# Shaping a nanobody against an aminoglycoside nucleotidyltransferase

The target is a bacterial aminoglycoside nucleotidyltransferase.

Target sequence: MEAYESFGQKSHVIMSGEAVVELMRLCEQNGIEVFVDGGWGVDALLGRQTRPHADLDIALQHKDVPKLRALLEARGYKDVPRDDTRDCNFVMGDDRGHEVDFHSYTFDAHGKLVFGLEYPLASLTGTGSIQGYSVKCISPEWMVKFHSGYELDEDDYHDVLALCEQFGIALPAEYERFT

Starting nanobody, numbered sequentially rather than by an antibody scheme: QVQLVESGGGLVQAGDSLRLSCAASGRISRIRHMAWFRQAPGKEREFVAAINIIIGTTYYADSVRGRFTISKDNAKNTVNLRMNSLKSEDTAIYYCAAQRDNGVTLYEEEDAYPYWGQGTQVTVSS

Computed backbone of the complex, before any changes:
């Protein structure tokens, strides 16, 4: 059973705003810099929750992964195996349906990415809030660019439109077919 | 769970250009990198080019840099490989590969790609 089906909900895979704030506070208290990406990153930039989110996407330095992993394990999180799990990209989840999708990277002293997932340095510059709690997140401009990819859907369009309206960003051409 | 279908292969003369296409289908919304690999007769499969379909960063093997161009068309769920100035040593079966999550140091590694197409033959006659 995964993200998924048959018990009064399977899809109890909902990462609540309360759980996000709890995790972000834990990171801050332990000196772990984390940037919120994905659907929660959009809502953080907007300053309000616009829809339910199945997981929390976080971006962080790979050197901090072992410490955060241990903190989450102490709180009942365990690895959620996937066929594409990697050292720099993996999911941890608890028994309450919370899932945290880790995206890690390493930059050298000159800002060149030498390990992990491709986060341009300019993208790691956003700030926002979730339930009044201040968080670091992907910048508005890069969040719009990150909404590229295959099979863009109505959630992608909703997120991009809201960002473009609030931050004065021109709607990318790939979304014109939704208008 | 991800299906990749290559097209555009064929027989051409040295110096010609050719365009390969790879169409992705299935559970593709989380794909992050698409790549081309090739295998010449009697040789191991080797990396040709890769693209991050989200941010557009491209990577090339030294043997094709400056001659081949990888590009994305996210609206059609495809990547393309434009091959210019073809040489006889470019003769191979060309395979499309995809991964949902990758690291920048692993884009050349075939073991980093769980999803593969069936391949399309490119033959360059001199």
């Amino acid at each position: 059973m995964e993200a998924y089906e048959s018990f009064g909900q399977k899809s109890h895979v909902i990462m609540s705003g309360e759980a996000v704030v709890e995790l972000m506070r834990l990171c801050e208290q332990n000196g772990i810099e984390v940037f919120v990406d994905g659907g929660w990153g959009v809502d953080a930039l907007l300053g309000r929750q616009t829809r339910p989110h199945a997981d929390l996407d976080i971006a962080l330095q790979h050197k901090d992964v072992p410490k955060l992993r241990a903190l989450l394990e102490a709180r009942g999180y365990k690895d959620v195996p996937r066929d594409d799990t990697r050292d720099c990209n993996f999911v941890m989840g608890d028994d309450r349906g919370h899932e945290v999708d880790f995206h890690s990277y390493t930059f050298d002293a000159h800002g060149k990415l030498v390990f992990g997932l491709e986060y341009p340095l300019a993208s790691l510059t956003g700030t926002g809030s979730i339930q009044g709690y201040s968080v670091k997140c992907i910048s508005p401009e890069w969040m719009v660019k990150f909404h590229s990819g295959y099979e863009l859907d109505e959630d992608d369009y909703h997120d991009v439109l809201a960002l473009c309206e609030q931050f004065g960003i021109a709607l990318p051409a790939e979304y014109e077919r939704f208008t | 769970q991800v299906q990749l279908v290559e097209s555009g292969g064929g027989l051409v003369q040295a110096g010609d250009s050719l365009r390969l296409s790879c169409a992705a289908s299935g559970r593709i919304s989380r794909i992050r990198h698409m790549a081309w690999f090739r295998q010449a007769p009697g040789k191991e499969r080797e990396f040709v080019a890769a693209i991050n379909i989200i941010i557009g960063t491209t990577y090339y093997a030294d043997s094709v840099r400056g001659r081949f161009t990888i590009s994305k068309d996210n609206a059609k769920n495809t990547v393309n490989l434009r091959m210019n100035s073809l040489k006889s040593e470019d003769t191979a079966i060309y395979y499309c590969a995809a991964q949902r999550d990758n690291g920048v140091t692993l884009y050349e590694e075939e073991d980093a790609y769980p999803y593969w197409g069936q391949g399309t033959q490119v033959t360059v006659s001199s």

Every structure and every change in binding described here comes from prediction, not measurement.

1. Do Q99D, G103R and V104Q together make this nanobody a better binder? No, a worse one is predicted, so the starting sequence remains the working design. In the binder's CDR3 loop, Gln99 has no steady contact, Gly103 grazes the target, and Val104 rests against target Leu113 and Glu118 while sharing a backbone hydrogen bond with target Gly116. The candidate cannot be placed reliably on the target, so its contacts cannot tell us which substitution is responsible.

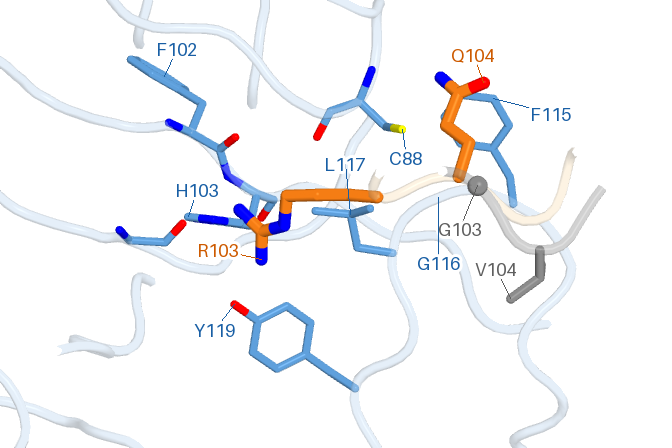
G103R and V104Q are overlaid on the earlier pose near target Cys88, Phe115, Gly116 and Leu117, with old side chains in gray, new ones in orange and target residues in blue. Here and below, any dashes link polar atoms that lie close in one sampled model; the description keeps to bonds found in a majority of the models.

2. Is the I54F candidate worth synthesizing if the goal is tighter binding? No, it is predicted to bind worse. Ile54, in CDR2, sits against target Phe146 and Ser148. Phenylalanine keeps the Phe146 contact but trades Ser148 for Gly149, and binder Asn52 stops packing against target Glu118. The rigid ring may fit this spot less well than the smaller, branched isoleucine.

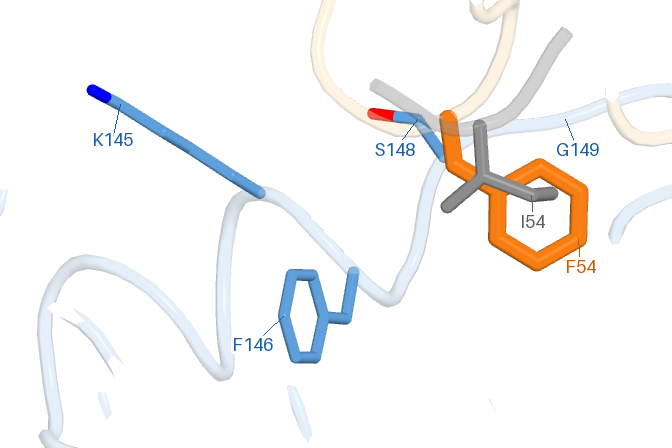
I54F is shown with target Lys145, Phe146, Ser148 and Gly149.

3. Is L106D harmful or helpful to the complex? Neither: the prediction is roughly neutral, and leucine stays. Leu106, in CDR3, only brushes target Arg86. An aspartate could in principle pair with that arginine, but this one makes no steady target contact, so little appears to be lost or gained.

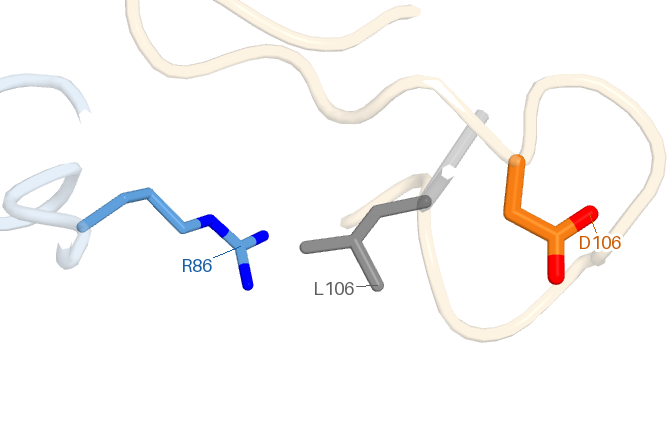
L106D is shown with target Arg86.

4. Could Y59R cost the binder some of its grip? No, the predicted grip stays as before, and the working design is unchanged. Tyr59, in CDR2, hydrogen-bonds to target Glu118, whereas arginine finds no lasting partner despite its complementary charge. That particular bond seems dispensable, perhaps because binder His33 and Asn52 also hold the glutamate.

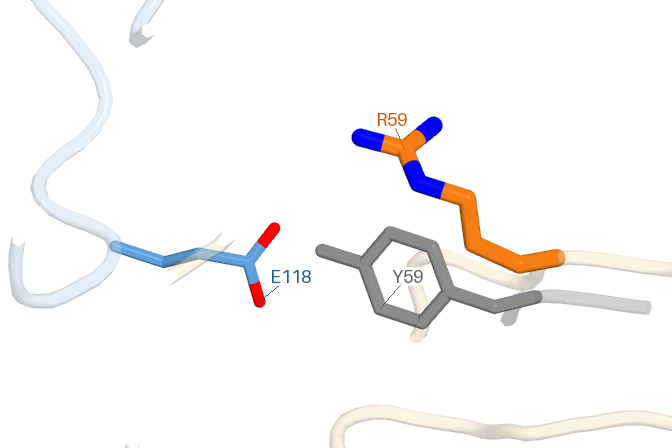
Y59R is shown with target Glu118.

5. What is the impact of I28T and I53L on the bound state? It is predicted to be destabilised, so neither is kept. Ile28 in CDR1 and Ile53 in CDR2 both lean on target Tyr150, and Ile28 also reaches target Glu151. Disturbing two neighbours of the same ring could weaken the packing around it, but the candidate has no trustworthy pose in which to check that idea.

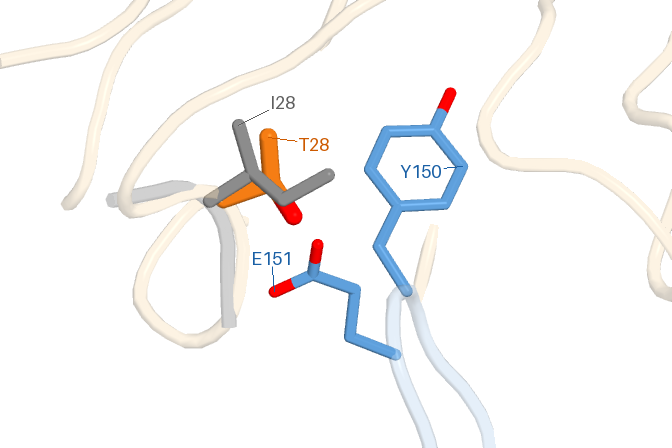
I28T is overlaid on the earlier pose beside target Tyr150 and Glu151.

6. Would one expect a candidate with S29G and G103D to bind less well than the working design? No, better binding is predicted, and both substitutions are carried forward. In CDR3, Gly103 only skims target Cys88, Gly116 and Leu117, while Asp103 forms a salt bridge with target Arg86. Position 29, in CDR1, stays in faint contact with target Tyr150 and Glu151. The pose also shifts: binder Arg27 gains a salt bridge to target Glu151, binder Ile28 loses its packing there, and binder Ile31 and Asn74 come away from target Tyr150. The new charge pairs plausibly outweigh the lost packing, though neither substitution can take the credit alone.

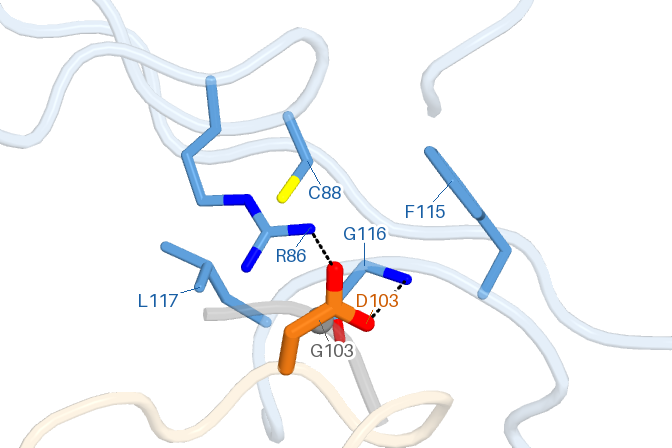
G103D is shown with target Arg86, Cys88, Phe115, Gly116 and Leu117.

7. Do N52R, D101S and N102Y make a better binder? No, the prediction is for a far worse one. All three replace residues with polar contacts: Asn52 in CDR2 hydrogen-bonds to target Glu118, Asp101 in CDR3 forms a salt bridge with target Arg86, and its neighbour Asn102 pairs backbone to backbone with Glu118. No convincing pose emerges for the candidate. Removing a charge while adding two bulky side chains may disrupt this network, but the individual effects cannot be separated.

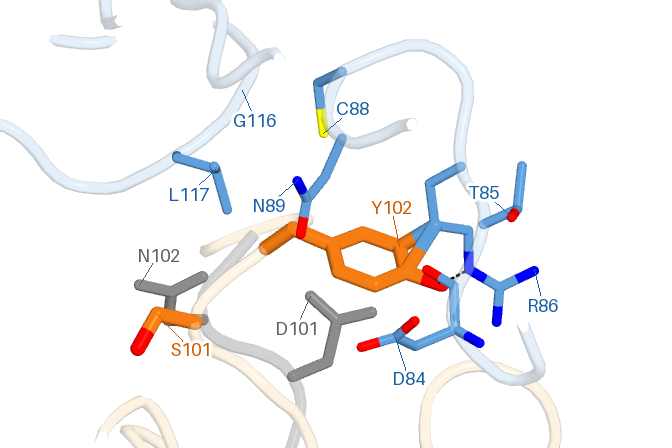
N102Y and D101S are shown with target residues including Asp84, Arg86, Cys88 and Leu117.

8. Is I55Y worth making in pursuit of tighter binding? No, its predicted binding is far worse. Ile55, in CDR2, nestles among target Glu118, Pro120, Trp142 and Phe146, a largely hydrophobic pocket. With tyrosine there, the binder has no dependable placement. A likely reading is that the pocket cannot accommodate a longer aromatic side chain with a polar tip.

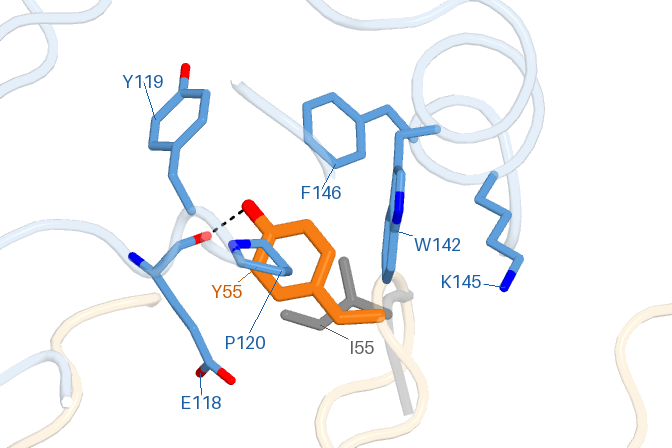
I55Y is shown with target residues including Glu118, Pro120, Trp142 and Phe146.

9. Does H33V harm or help the complex? It helps, according to the prediction, and joins the working design. His33, in CDR1, hydrogen-bonds to target Glu118, while valine has no steady target contact. The gains appear elsewhere: binder Thr57 and Tyr107 now hydrogen-bond to Glu118, and binder Asp103 settles against target Cys88. The smaller residue may leave room for other donors to approach the glutamate, which would explain how giving up a direct contact can pay.

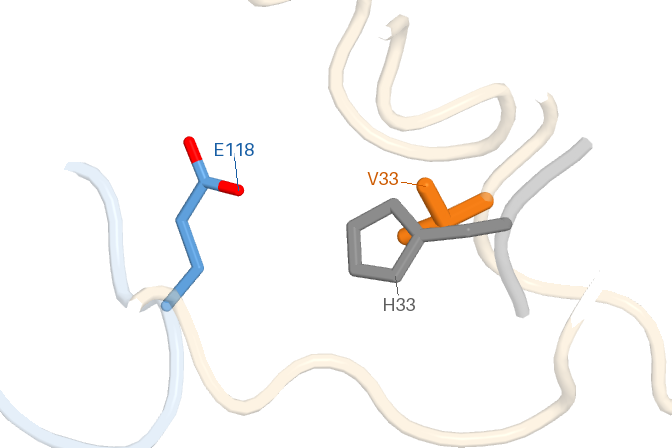
H33V is shown with target Glu118.

10. Could T57S, V104I and T105N loosen the binder's grip? No, the modelled grip tightens, and all three are carried forward. In CDR2, Ser57 keeps threonine's hydrogen bond to target Glu118 without its packing. In CDR3, Ile104 retains valine's contacts with target Leu113, Phe115, Gly116 and Glu118 and extends to Val114. Asn105 lies against target Phe115, as threonine does, and adds a hydrogen bond to the backbone of target Gly116. Nearby, binder Tyr59 gains packing against Glu118 as Asn52 loses it, and binder Asp103 meets target Leu117. The group seems to fit this target loop more closely, although each member's share is unknown.

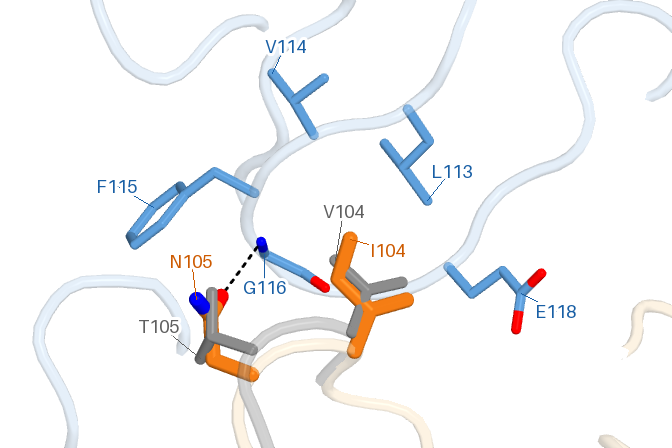
V104I and T105N are shown with target Leu113, Val114, Phe115, Gly116 and Glu118.

11. How do S57G and N102V affect the bound state? It is essentially unaltered in the prediction, so the working design stands. Gly57 gives up serine's hydrogen bond to target Glu118. Val102 preserves asparagine's backbone bond to that residue and adds packing against target Leu117. Binder Arg30 also gains a backbone bond with target Gly149 and binder Asn52 packs against Glu118 again, while binder Leu106 loses its packing with target Arg86. These gains and losses may simply cancel.

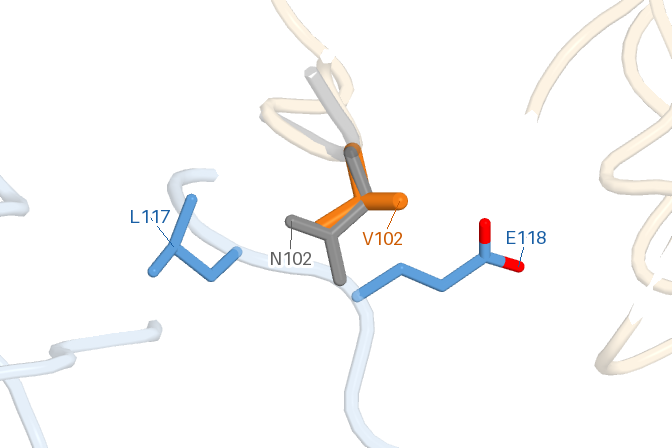
N102V is shown with target Leu117 and Glu118.

12. Should we anticipate weaker binding from S57I than from the working design? Yes, weaker binding is predicted. Isoleucine cannot supply serine's hydrogen bond and hardly reaches target Glu118, although binder Asn52 and Tyr107 gain packing there. The previous candidate loses the same bond without a net penalty, so either its other substitution compensates or the extra cost here comes from nonpolar bulk beside a charged group.

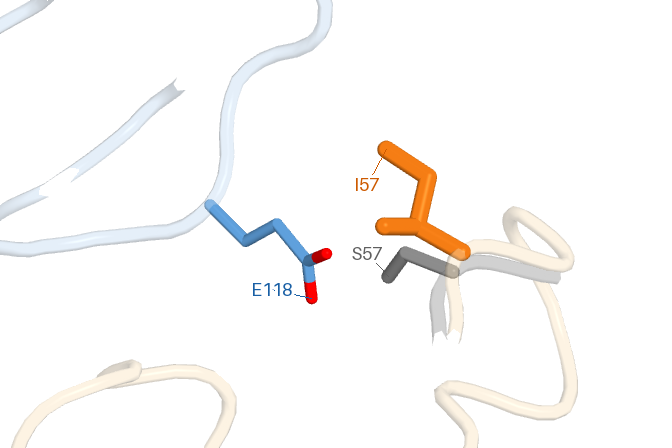
S57I is shown with target Glu118.

13. Do G29R, S57D and I104L improve the binder? No, it is computed to be far worse. Where Gly29 makes only glancing contact, Arg29 forms a salt bridge with target Asp153 but also approaches the positive target Arg51. Asp57 replaces a hydrogen bond to target Glu118 with a nearby negative charge. Leu104 keeps the backbone bond to target Gly116 but loses isoleucine's packing against target Phe115 and Glu118. The pose shifts, adding contacts around target Tyr150 while breaking others, including that of binder Ile55 with target Trp142. Charge repulsion and poorer fit may both contribute.

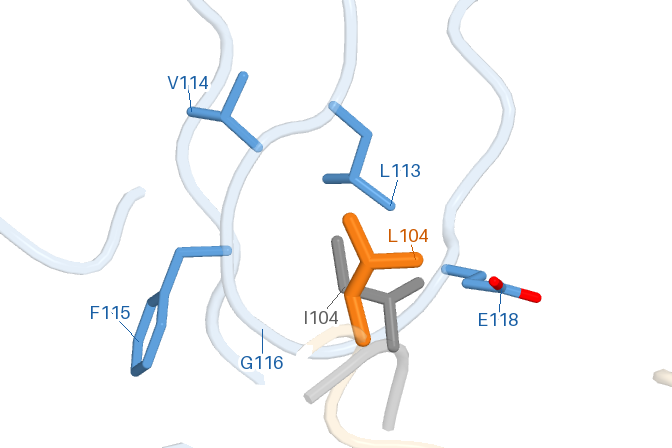
I104L is shown with target Leu113, Val114, Phe115, Gly116 and Glu118.

14. Is I28T on its own worth synthesizing for tighter binding? Probably not, since predicted binding looks unchanged, and isoleucine stays. Binder Ile28 rests against target Tyr150 and threonine only grazes it, so this contact seems to matter little. That points to I53L, or the pairing, as the problem in candidate 5, although the working design has changed since then.

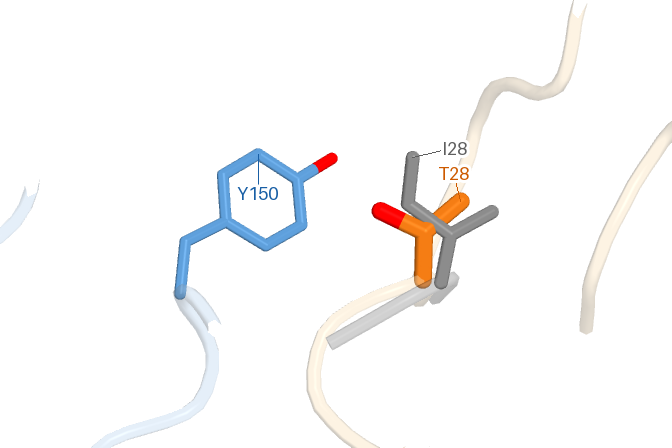
I28T is shown with target Tyr150.

15. Are I55L and I104S harmful or helpful? They are predicted to be very harmful. Leu55 still meets target Glu118, Pro120 and Trp142 but loses Phe146. Ser104 keeps the backbone bond to target Gly116 and adds a side-chain bond to it, yet gives up isoleucine's packing against target Leu113, Val114, Phe115 and Glu118. The blame cannot be divided, but an extra hydrogen bond apparently does not make up for the packing lost across these two sites.

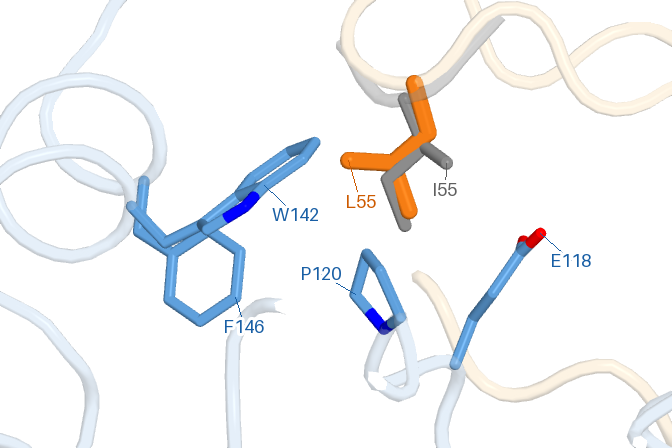
I55L is shown with target Glu118, Pro120, Trp142 and Phe146.

16. Could G29L, I104E and L106Y cost the binder some grip? Yes, the predicted grip loosens sharply. In the working design, Gly29 lies at the fringe of the interface, Ile104 covers target Leu113, Val114 and Phe115, and Leu106 leans on target Arg86. The candidate's pose is too uncertain to read. A charged glutamate on that hydrophobic patch is a reasonable suspect, but the larger side chains at binder positions 29 and 106 could also matter.

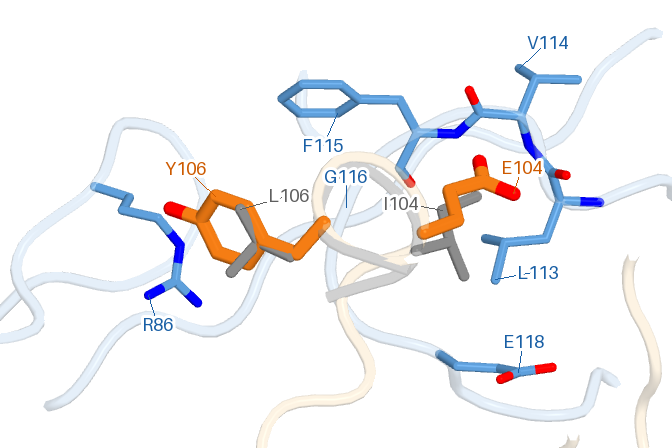
I104E and L106Y are overlaid on the earlier pose with target Arg86, Leu113, Val114, Phe115, Gly116 and Glu118.

17. What does Y107E do to the bound state? It is predicted to destabilise it, so tyrosine stays. Tyr107, in CDR3, hydrogen-bonds to target Glu118. Glutamate instead puts a like charge beside that residue, and binder Tyr59 loses its packing there. Exchanging a hydrogen-bond donor for a repelling group probably accounts for the decline.

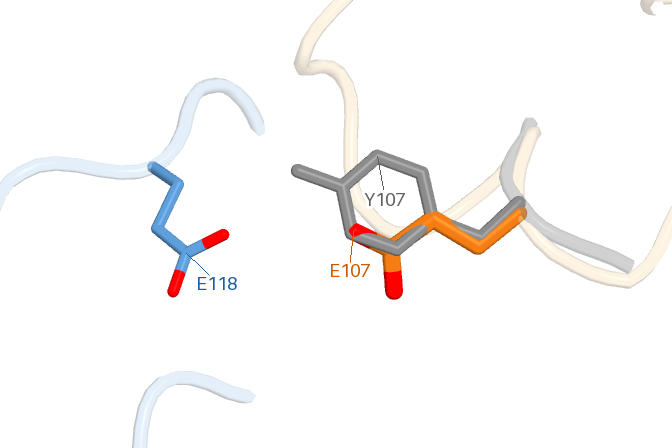
Y107E is shown with target Glu118.

The best design overall is candidate 10, which carries S29G, H33V, T57S, G103D, V104I and T105N. It is predicted to bind far better than the starting nanobody, and its interface is modelled with confidence.

Final sequence: QVQLVESGGGLVQAGDSLRLSCAASGRIGRIRVMAWFRQAPGKEREFVAAINIIIGSTYYADSVRGRFTISKDNAKNTVNLRMNSLKSEDTAIYYCAAQRDNDINLYEEEDAYPYWGQGTQVTVSS

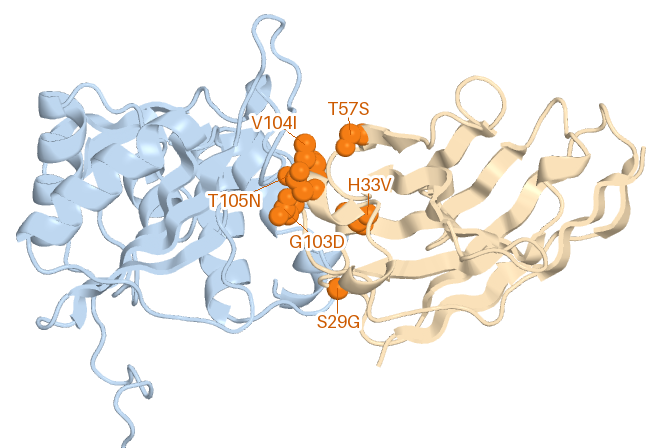
The final complex is shown with the target in pale blue, the binder in pale orange and the side chains that differ from the start as orange spheres.

The predictions favor a binder with branched hydrophobic side chains in two places. In CDR2, Ile54 and Ile55 cover the target surface around Pro120, Trp142 and Phe146. In CDR3, Ile104 lies along target Leu113, Val114 and Phe115, and both it and Asn105 hydrogen-bond to the backbone of target Gly116.

Around target Glu118, they favor neutral hydrogen-bond donors, namely binder Asn52, Ser57, Tyr59 and Tyr107, with valine rather than histidine at binder position 33. Negative charge fits opposite target Arg86, where binder Asp101 and Asp103 form salt bridges. Binder positions 28, 59 and 106 look more forgiving, since each tolerates the one substitution tested there in isolation.

The predictions argue against aromatic rings at binder positions 54 and 55, nonpolar bulk at 57, and acidic side chains next to target Glu118. Replacing the valine or isoleucine at binder position 104 with leucine or a polar or charged residue also looks risky, although that evidence comes entirely from candidates with several substitutions.